Interviewer: What is the target?

Designer: A phage tail assembly protein from Bacillota, possibly just one domain of it. The binder is a nanobody of 120 residues.

Interviewer: These are the two chains, each numbered sequentially and without an antibody numbering scheme.

Target: MAYEQKKDTINGVDYTFQKVPPREWVKIRQRCKDKNGQALEEKLYDEILSHIVVTPKITMDDFEEVEDMEAVMEAAITFQCRRAETV

Starting nanobody: QVQLQESGGGLVQPGGSLRLSCAASGSTSGILEMGWYRQAPGKQREQVATIFASGATDYADSVKGRFTISRDNAKNTVYLQMNSLKPEDTAVYYCNAAQLLPGMRLEDSWGQGTQVTVSS

Co-folded model of the target and the binder:
């Protein structure tokens, strides 16, 4: 069964996001925490770009503006953890 | 600044049941995940159950079919119903919440823990 996808245009770039299963998201989150349970942010963002952002295929180094990277990460995390809202 | 308060732990015989509660207070907007972790003496903290803002749930394999996570309609309290308890479930149980904060920070908050002891 294909997982839910969402398309969004962020600062002129067209992104496609895909949810991963809850089990996979928990695994991603667990490997991106230090021994005190706090997020290893850079590692988490790499995982998001690898597993949730389907297109474009990019790394953190490909963002020209921090604001664009922040918008993409927020959109991806929100899509993963929230239901789609109706208008 | 989410504050988490656990309750409901205690001593129970094998096969028994307990229900844990975790109330979130403070600045609770942006909470995307709430759940339970546990830590037994000499072991690392492990995920037990998670409920997402979407309503999706996830369980560690060792508790599937025995534990159920649920959320109050108020959205600030989660529960862990623990049935068919075994001695290996003995641990301190911690509530966790993950909150998406400005600047793309996904911040974890932790409760102080509640002891669950399963002993004959």
């Amino acid at each position: 069964m294909a997982y839910e996808q969402k398309k969004d245009t962020i600062n002129g770039v067209d992104y496609t996001f895909q949810k991963v299963p809850p089990r996979e998201w928990v695994k991603i989150r667990q490997r991106c925490k230090d021994k005190n349970g706090q997020a290893l942010e850079e590692k988490l963002y790499d995982e998001i770009l690898s597993h949730i952002v389907v297109t474009p295929k990019i790394t953190m180094d490909d963002f020209e503006e921090v604001e664009d990277m922040e918008a993409v990460m927020e959109a991806a995390i929100t899509f993963q953890c929230r239901r789609a809202e109706t208008v | 600044q989410v504050q988490l308060q656990e309750s409901g732990g205690g001593l129970v015989q094998p096969g028994g049941s307990l229900r844990l509660s975790c109330a979130a207070s403070g600045s609770t907007s942006g909470i995307l995940e709430m759940g339970w972790y546990r830590q037994a003496p000499g072991k690392q903290r492990e995920q037990v159950a998670t409920i997402f803002a979407s309503g999706a749930t996830d369980y560690a394999d060792s508790v599937k079919g025995r534990f159920t996570i649920s959320r109050d309609n108020a959205k600030n309290t989660v529960y862990l119903q623990m049935n068919s308890l075994k001695p290996e479930d003995t641990a301190v149980y911690y509530c966790n919440a993950a909150q998406l904060l400005p600047g793309m920070r996904l911040e974890d908050s932790w409760g102080q823990g509640t002891q669950v002891t399963v002993s004959s």

Where is the site?

Designer: It is a mostly helical surface. One side of the target offers basic Arg23, Arg29 and Lys33 around nonpolar Trp25 and Val26. The other runs from Tyr45 past acidic Glu70 and Glu74 to Cys81, Arg82 and Arg83. Every structure here is computed, and each verdict on binding comes from assessing those models, not from measurement.

Interviewer: Each variant is compared with the reference, the best design so far. Is the Gly30Leu, Asn96Trp and Leu106Ala variant predicted to bind better?

Designer: No, it is predicted to be far worse. In the starting design, binder Leu106 in CDR3 rests against the target's Arg29 and Leu44, while the other two positions only graze the target. Alanine may remove useful packing, and the larger residues may crowd their surroundings. With no reliable pose for the variant, the cause stays open.

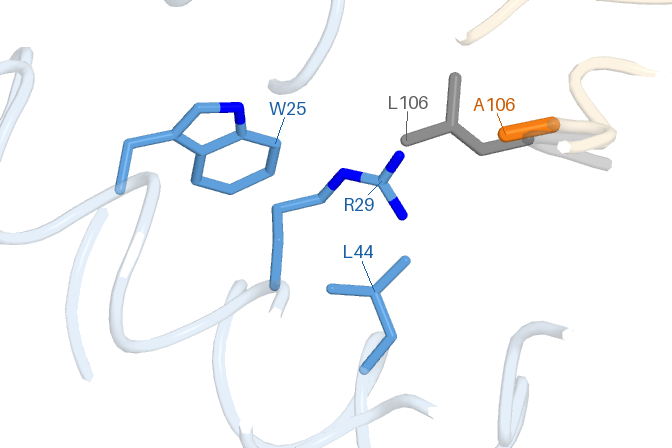
Leu106Ala, overlaid on the earlier pose near target Trp25, Arg29 and Leu44, with the old side chain gray, the new one orange and target residues blue. Here and below, any dashes link polar atoms that lie close in one sampled model; the text follows the consensus of the predictions, so the two can differ.

Interviewer: How would you characterise Ala53Asn, Ala56Ser and Tyr59Ile?

Designer: Predicted binding is impaired. All three lie in CDR2, where Ala53 forms a backbone hydrogen bond with target Cys81 and the others have little contact. Asparagine might disturb that close approach, but the model settles on no convincing arrangement.

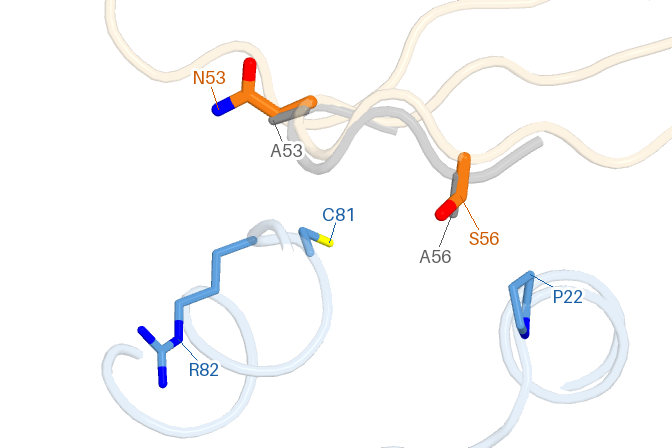
Ala53Asn and Ala56Ser near target Pro22, Cys81 and Arg82.

Interviewer: Does Met104Gly outperform the reference?

Designer: Yes, by a large predicted margin, and it becomes the new reference. The CDR3 methionine lies against target Tyr45, Met69, Glu70 and Met73. Glycine gives up that packing but keeps the backbone hydrogen bond to Tyr45, and binder Arg105 gains contact with target Glu41. I infer that the loop seats more comfortably without a bulky side chain here.

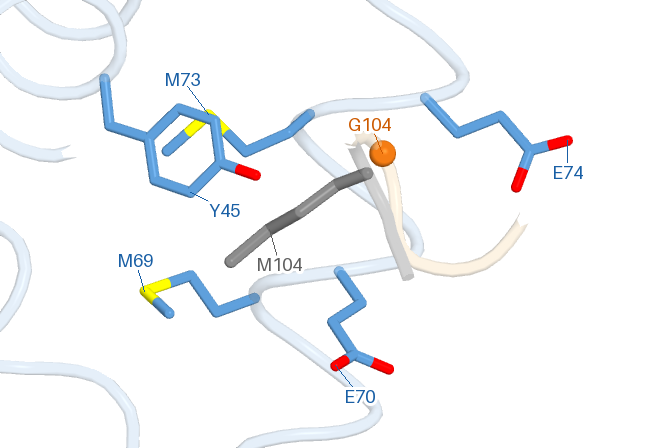
Met104Gly among target Tyr45, Met69, Glu70, Met73 and Glu74.

Interviewer: Would Glu33Met, Arg105Tyr and Asp108Glu disrupt binding?

Designer: Yes, severely, according to the prediction. In CDR1, methionine still touches target Trp25 and Arg29, but loses the glutamate's hydrogen bond to the first and salt bridge to the second. In CDR3, Tyr105 keeps contact with target Glu41, and Glu108 keeps salt bridges to target Arg29 and Lys33. Losing Glu33 is a plausible cause, though it is not isolated.

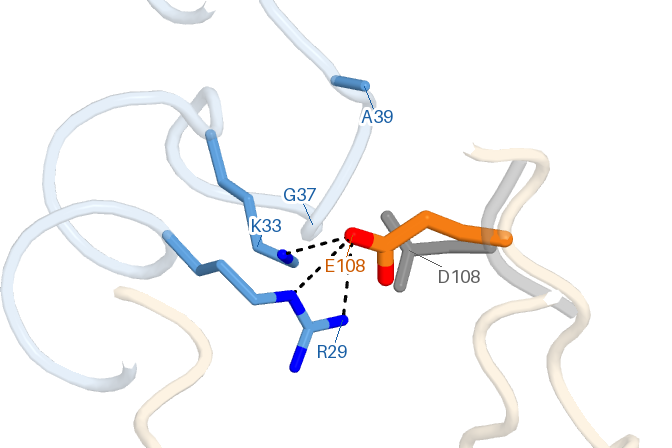
Asp108Glu beside target Arg29, Lys33, Gly37 and Ala39.

Interviewer: Can Gly104Ser be regarded as beneficial?

Designer: No, it is predicted to be inconsequential, so glycine stays. Serine retains the bond to target Tyr45 and adds hydrogen bonds to the backbone of Glu70 and Glu74. Meanwhile, binder Leu32 and Leu106 lose contact with target Ile77. A small side chain seems to fit, with gains and losses perhaps cancelling.

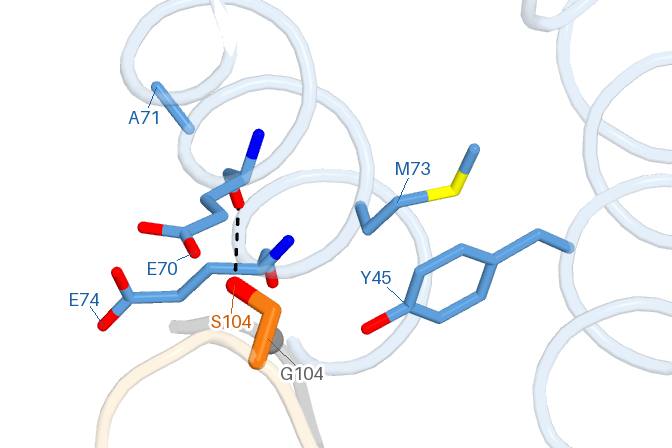
Gly104Ser near target Tyr45, Glu70, Met73 and Glu74.

Interviewer: Is the combination of Leu32Asp, Tyr59Arg and Asp108Gly deleterious?

Designer: Yes, strongly so in the prediction, which yields no trustworthy pose. In the reference, Leu32 in CDR1 covers target Ile77, Cys81 and Arg82, and Asp108 pairs with target Arg29 and Lys33. Glycine cannot make those salt bridges, and Arg59 may bring positive charge near target Arg23. Any of the three could contribute.

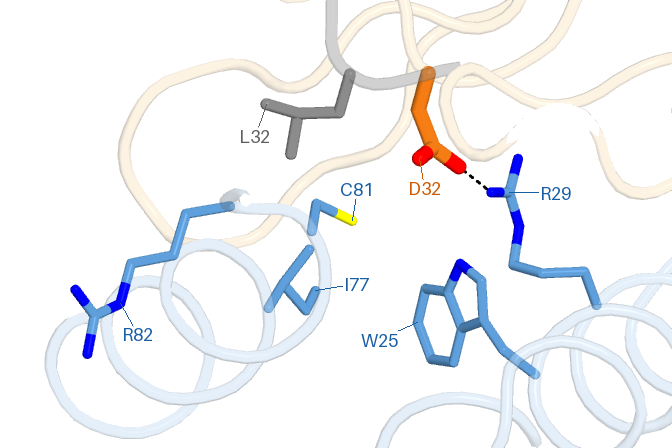
Leu32Asp with target Trp25, Arg29, Ile77, Cys81 and Arg82.

Interviewer: Is the Ser54Thr, Tyr59Trp and Gly104Tyr variant the better predicted binder?

Designer: No, it is predicted to be much worse, and its placement is uncertain. In the reference, Ser54 in CDR2 meets target Cys81 through Arg83, while Tyr59 only brushes Arg23. Tyrosine restores bulk at 104, where removing methionine helps, so I suspect crowding without being able to separate the mutations.

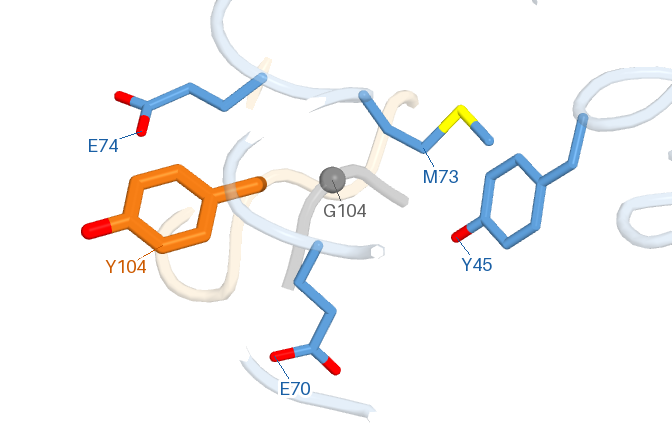
Gly104Tyr near target Tyr45, Glu70, Met73 and Glu74.

Interviewer: What is the outcome of Asp58Asn alone?

Designer: Weaker predicted binding. This CDR2 aspartate forms a salt bridge with target Arg23 and also touches Pro22 and Val26. Asparagine keeps only the Val26 contact, and binder Gln47 loses its hydrogen bond to Arg23. The two side chains are almost the same size, which points to the lost charge.

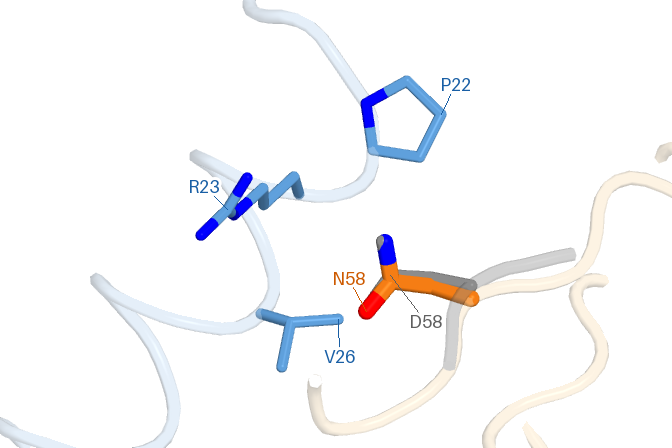
Asp58Asn facing target Pro22, Arg23 and Val26.

Interviewer: Is it fair to say that Tyr59Trp, Gly103Ala and Leu106Ala beat the reference?

Designer: No, the variant is predicted to underperform badly, with no dependable pose. In the reference, Leu106 lies against target Arg29 and Ile77, and Gly103 skims Tyr45, Glu70 and Glu74. Both variants containing Leu106Ala fare poorly, which hints that its packing matters, although each carries other mutations.

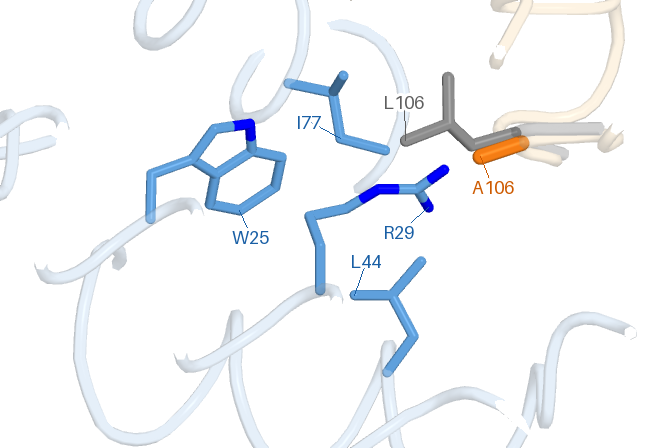
Leu106Ala near target Trp25, Arg29, Leu44 and Ile77.

Interviewer: Would Asp58Leu disrupt binding?

Designer: Yes, the model has it binding less well. Leucine touches target Arg23 and Val26 but cannot form the salt bridge. Binder Asp61 pairs with Arg23 instead, while binder Lys64 sits close to that like charge. Neither nonpolar packing nor the substitute pairing appears to replace Asp58.

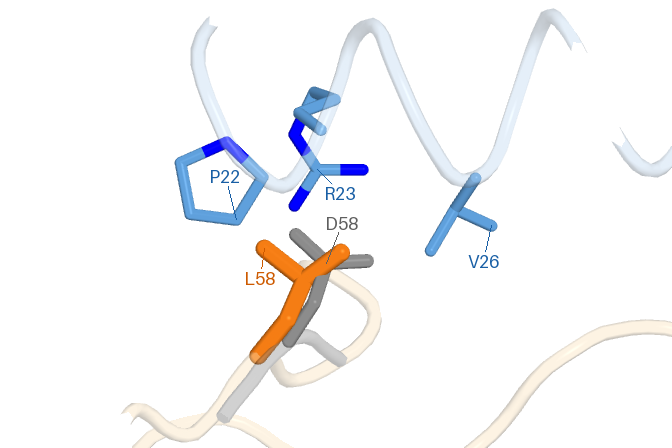
Asp58Leu beside target Pro22, Arg23 and Val26.

Interviewer: Is Thr57Pro beneficial?

Designer: No, it makes little predicted difference and is not kept. This CDR2 threonine only grazes target Pro22, and proline has no lasting contact. Framework Gln39 gains hydrogen bonds to target Lys35 and Asn36, while Tyr37 and Gln47 each lose one. Position 57 seems peripheral.

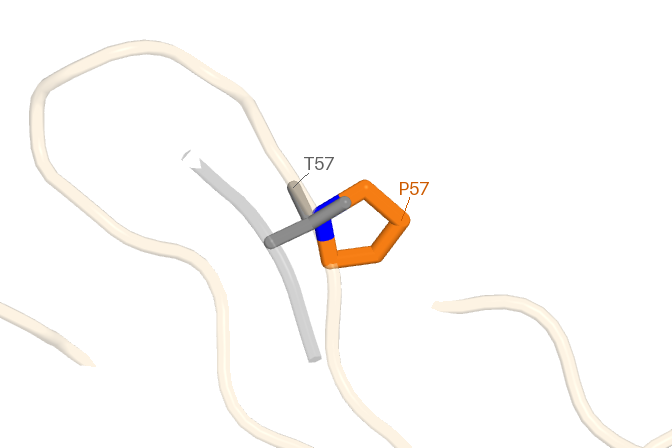
Thr57Pro, with no target residue close enough to draw.

Interviewer: Is Ser54Val deleterious?

Designer: No, it is neutral in the prediction, and the reference stands. Valine loses the backbone bond to target Cys81, but still lies against Arg82 and Arg83 and keeps the backbone bond to Arg83. The serine hydroxyl therefore looks dispensable.

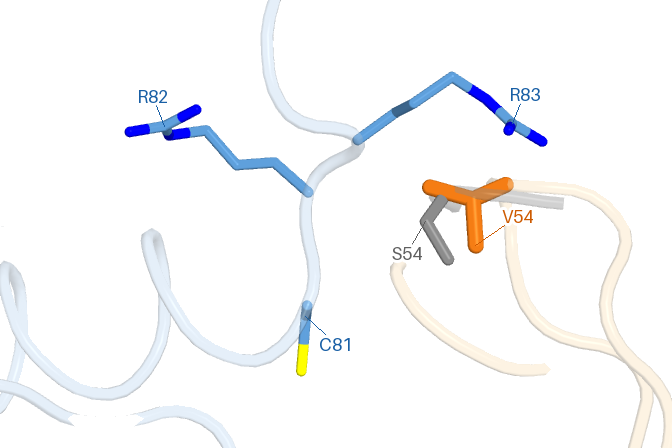
Ser54Val alongside target Cys81, Arg82 and Arg83.

Interviewer: Do Leu32Gly, Gly103Tyr and Gly104Phe make a better binder?

Designer: No, a far worse one is predicted. Gly32 loses the leucine's contacts with target Ile77, Cys81 and Arg82, and Tyr103 hardly reaches Glu74. Phe104 presses against target Tyr45, Glu70, Met73 and Glu74, but the backbone bond to Tyr45 disappears. That fits a preference for small residues at 104, though the other mutations may share the blame.

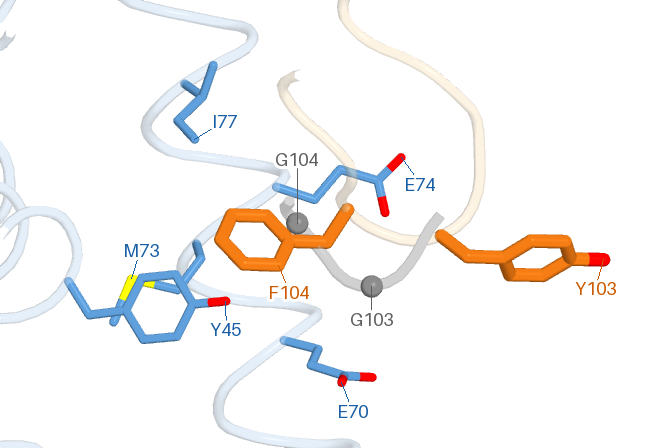
Gly104Phe and Gly103Tyr among target Tyr45, Glu70, Met73, Glu74 and Ile77.

Interviewer: How would you characterise Leu32Lys, Ser54Thr and Ala56Asp?

Designer: Predicted binding improves, and all three join Gly104 in the new reference. Of the leucine's contacts, Lys32 keeps only target Cys81. Thr54 keeps the packing and backbone bond with Arg83 but loses Cys81 and Arg82, and Asp56 remains marginal near Pro22. Binder Gln39 gains bonds to target Lys35 and Asn36, but these also appear in variants that do not improve. The contacts do not explain the gain, and no single mutation can take credit.

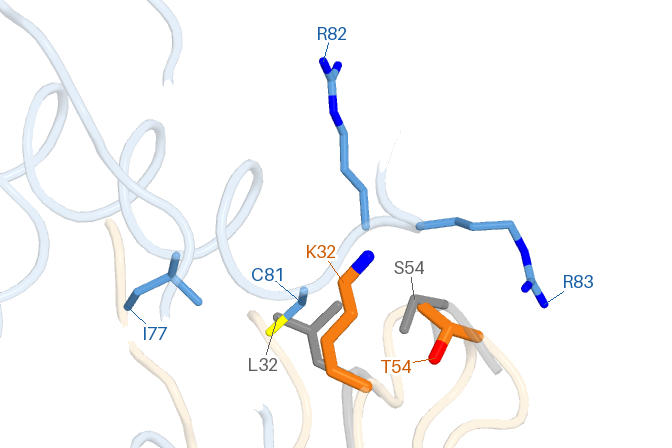
Ser54Thr and Leu32Lys near target Ile77, Cys81, Arg82 and Arg83.

Interviewer: On this background, does Asp58Asn outperform the reference?

Designer: No, it is predicted to underperform. This time asparagine keeps contact with target Arg23 and Val26 and even forms a hydrogen bond to Arg23. The salt bridge is the only evident loss, which strengthens the case for negative charge here.

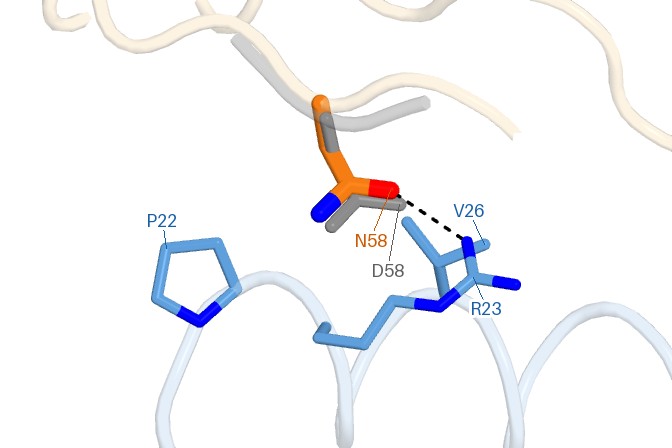
Asp58Asn with target Pro22, Arg23 and Val26.

Interviewer: Would Lys32Leu, Asp58Asn and Pro102Asp disrupt binding?

Designer: Yes, the predicted loss is large. Leu32 regains contact with target Arg82, but Asn58 loses Arg23. In CDR3, Asp102 lacks even the proline's faint contact with target Glu74, and neighbouring Gly103 loses its backbone bond to that residue. The drop exceeds that of Asp58Asn alone, so one or both of the other mutations probably add to it.

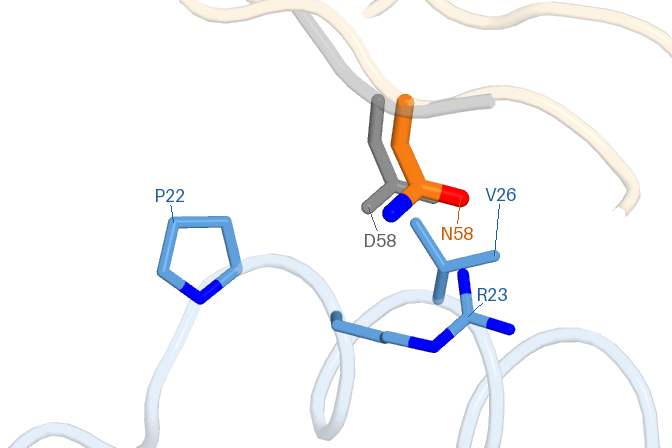
Asp58Asn near target Pro22, Arg23 and Val26.

Interviewer: Can Asp58Glu, Pro102Ser and Gly104Val be regarded as beneficial?

Designer: No, together they are predicted to be very detrimental. Glu58 preserves the salt bridge to target Arg23, and Ser102 makes no steady contact. Val104 touches target Glu70 and Glu74, but the backbone bonds from position 104 to Tyr45 and from Gly103 to Glu74 both vanish. A disturbed CDR3 seems the likelier cause, and glutamate at 58 cannot be judged separately.

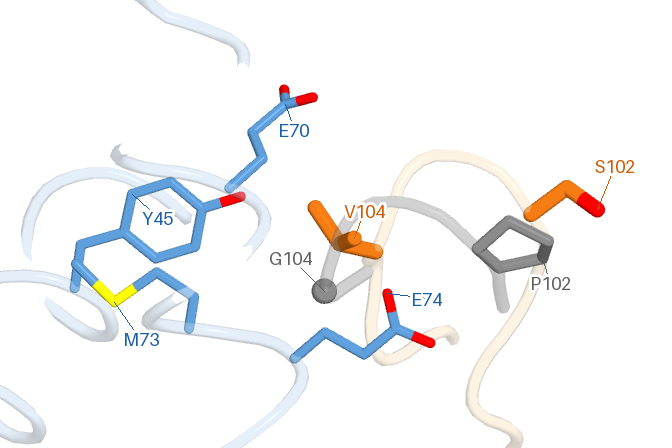
Gly104Val and Pro102Ser near target Tyr45, Glu70, Met73 and Glu74.

Interviewer: Which design comes out best overall?

Designer: The one carrying Leu32Lys, Ser54Thr, Ala56Asp and Met104Gly. It has a confidently modelled interface and is predicted to bind far better than the start.

Its sequence is: QVQLQESGGGLVQPGGSLRLSCAASGSTSGIKEMGWYRQAPGKQREQVATIFATGDTDYADSVKGRFTISRDNAKNTVYLQMNSLKPEDTAVYYCNAAQLLPGGRLEDSWGQGTQVTVSS

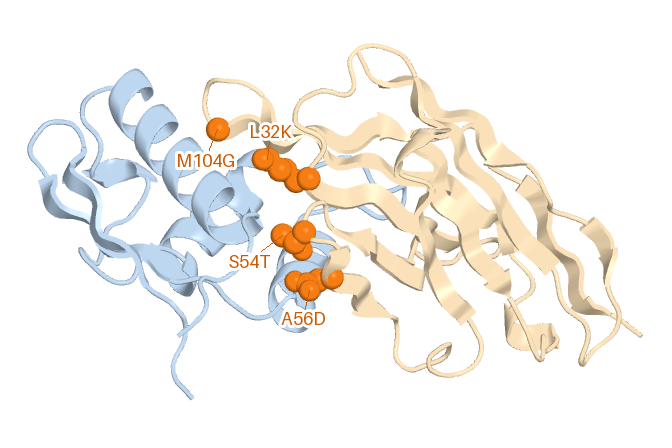
The final complex, with the target pale blue, the binder pale orange and side chains that differ from the start as orange spheres.

Interviewer: So what does this target want from a binder?

Designer: The predictions favor acidic side chains facing its basic ones: binder Asp58 at Arg23, Glu33 at Arg29, and Asp108 at Arg29 and Lys33. Only the Asp58 pairing is supported by single mutations. They also favor glycine or serine at 104, with the backbone bonded to target Tyr45.

Nonpolar packing comes from binder Phe52 on Pro22, Trp25 and Val26, Leu100 on Ile77 and Thr78, and Leu106 on Arg29 and Ile77, though none is varied alone. The nanobody's framework holds the target loop from Lys33 to Gly37. Position 54 accepts serine, valine or, in combination, threonine, all bonding to target Arg83 through the backbone.

The predictions argue against neutralising Asp58 or adding bulk at 104 and, more tentatively, against shrinking Leu106 or replacing Pro102 and Gly103. On this surface, a side chain that touches more of the target does not necessarily improve predicted binding.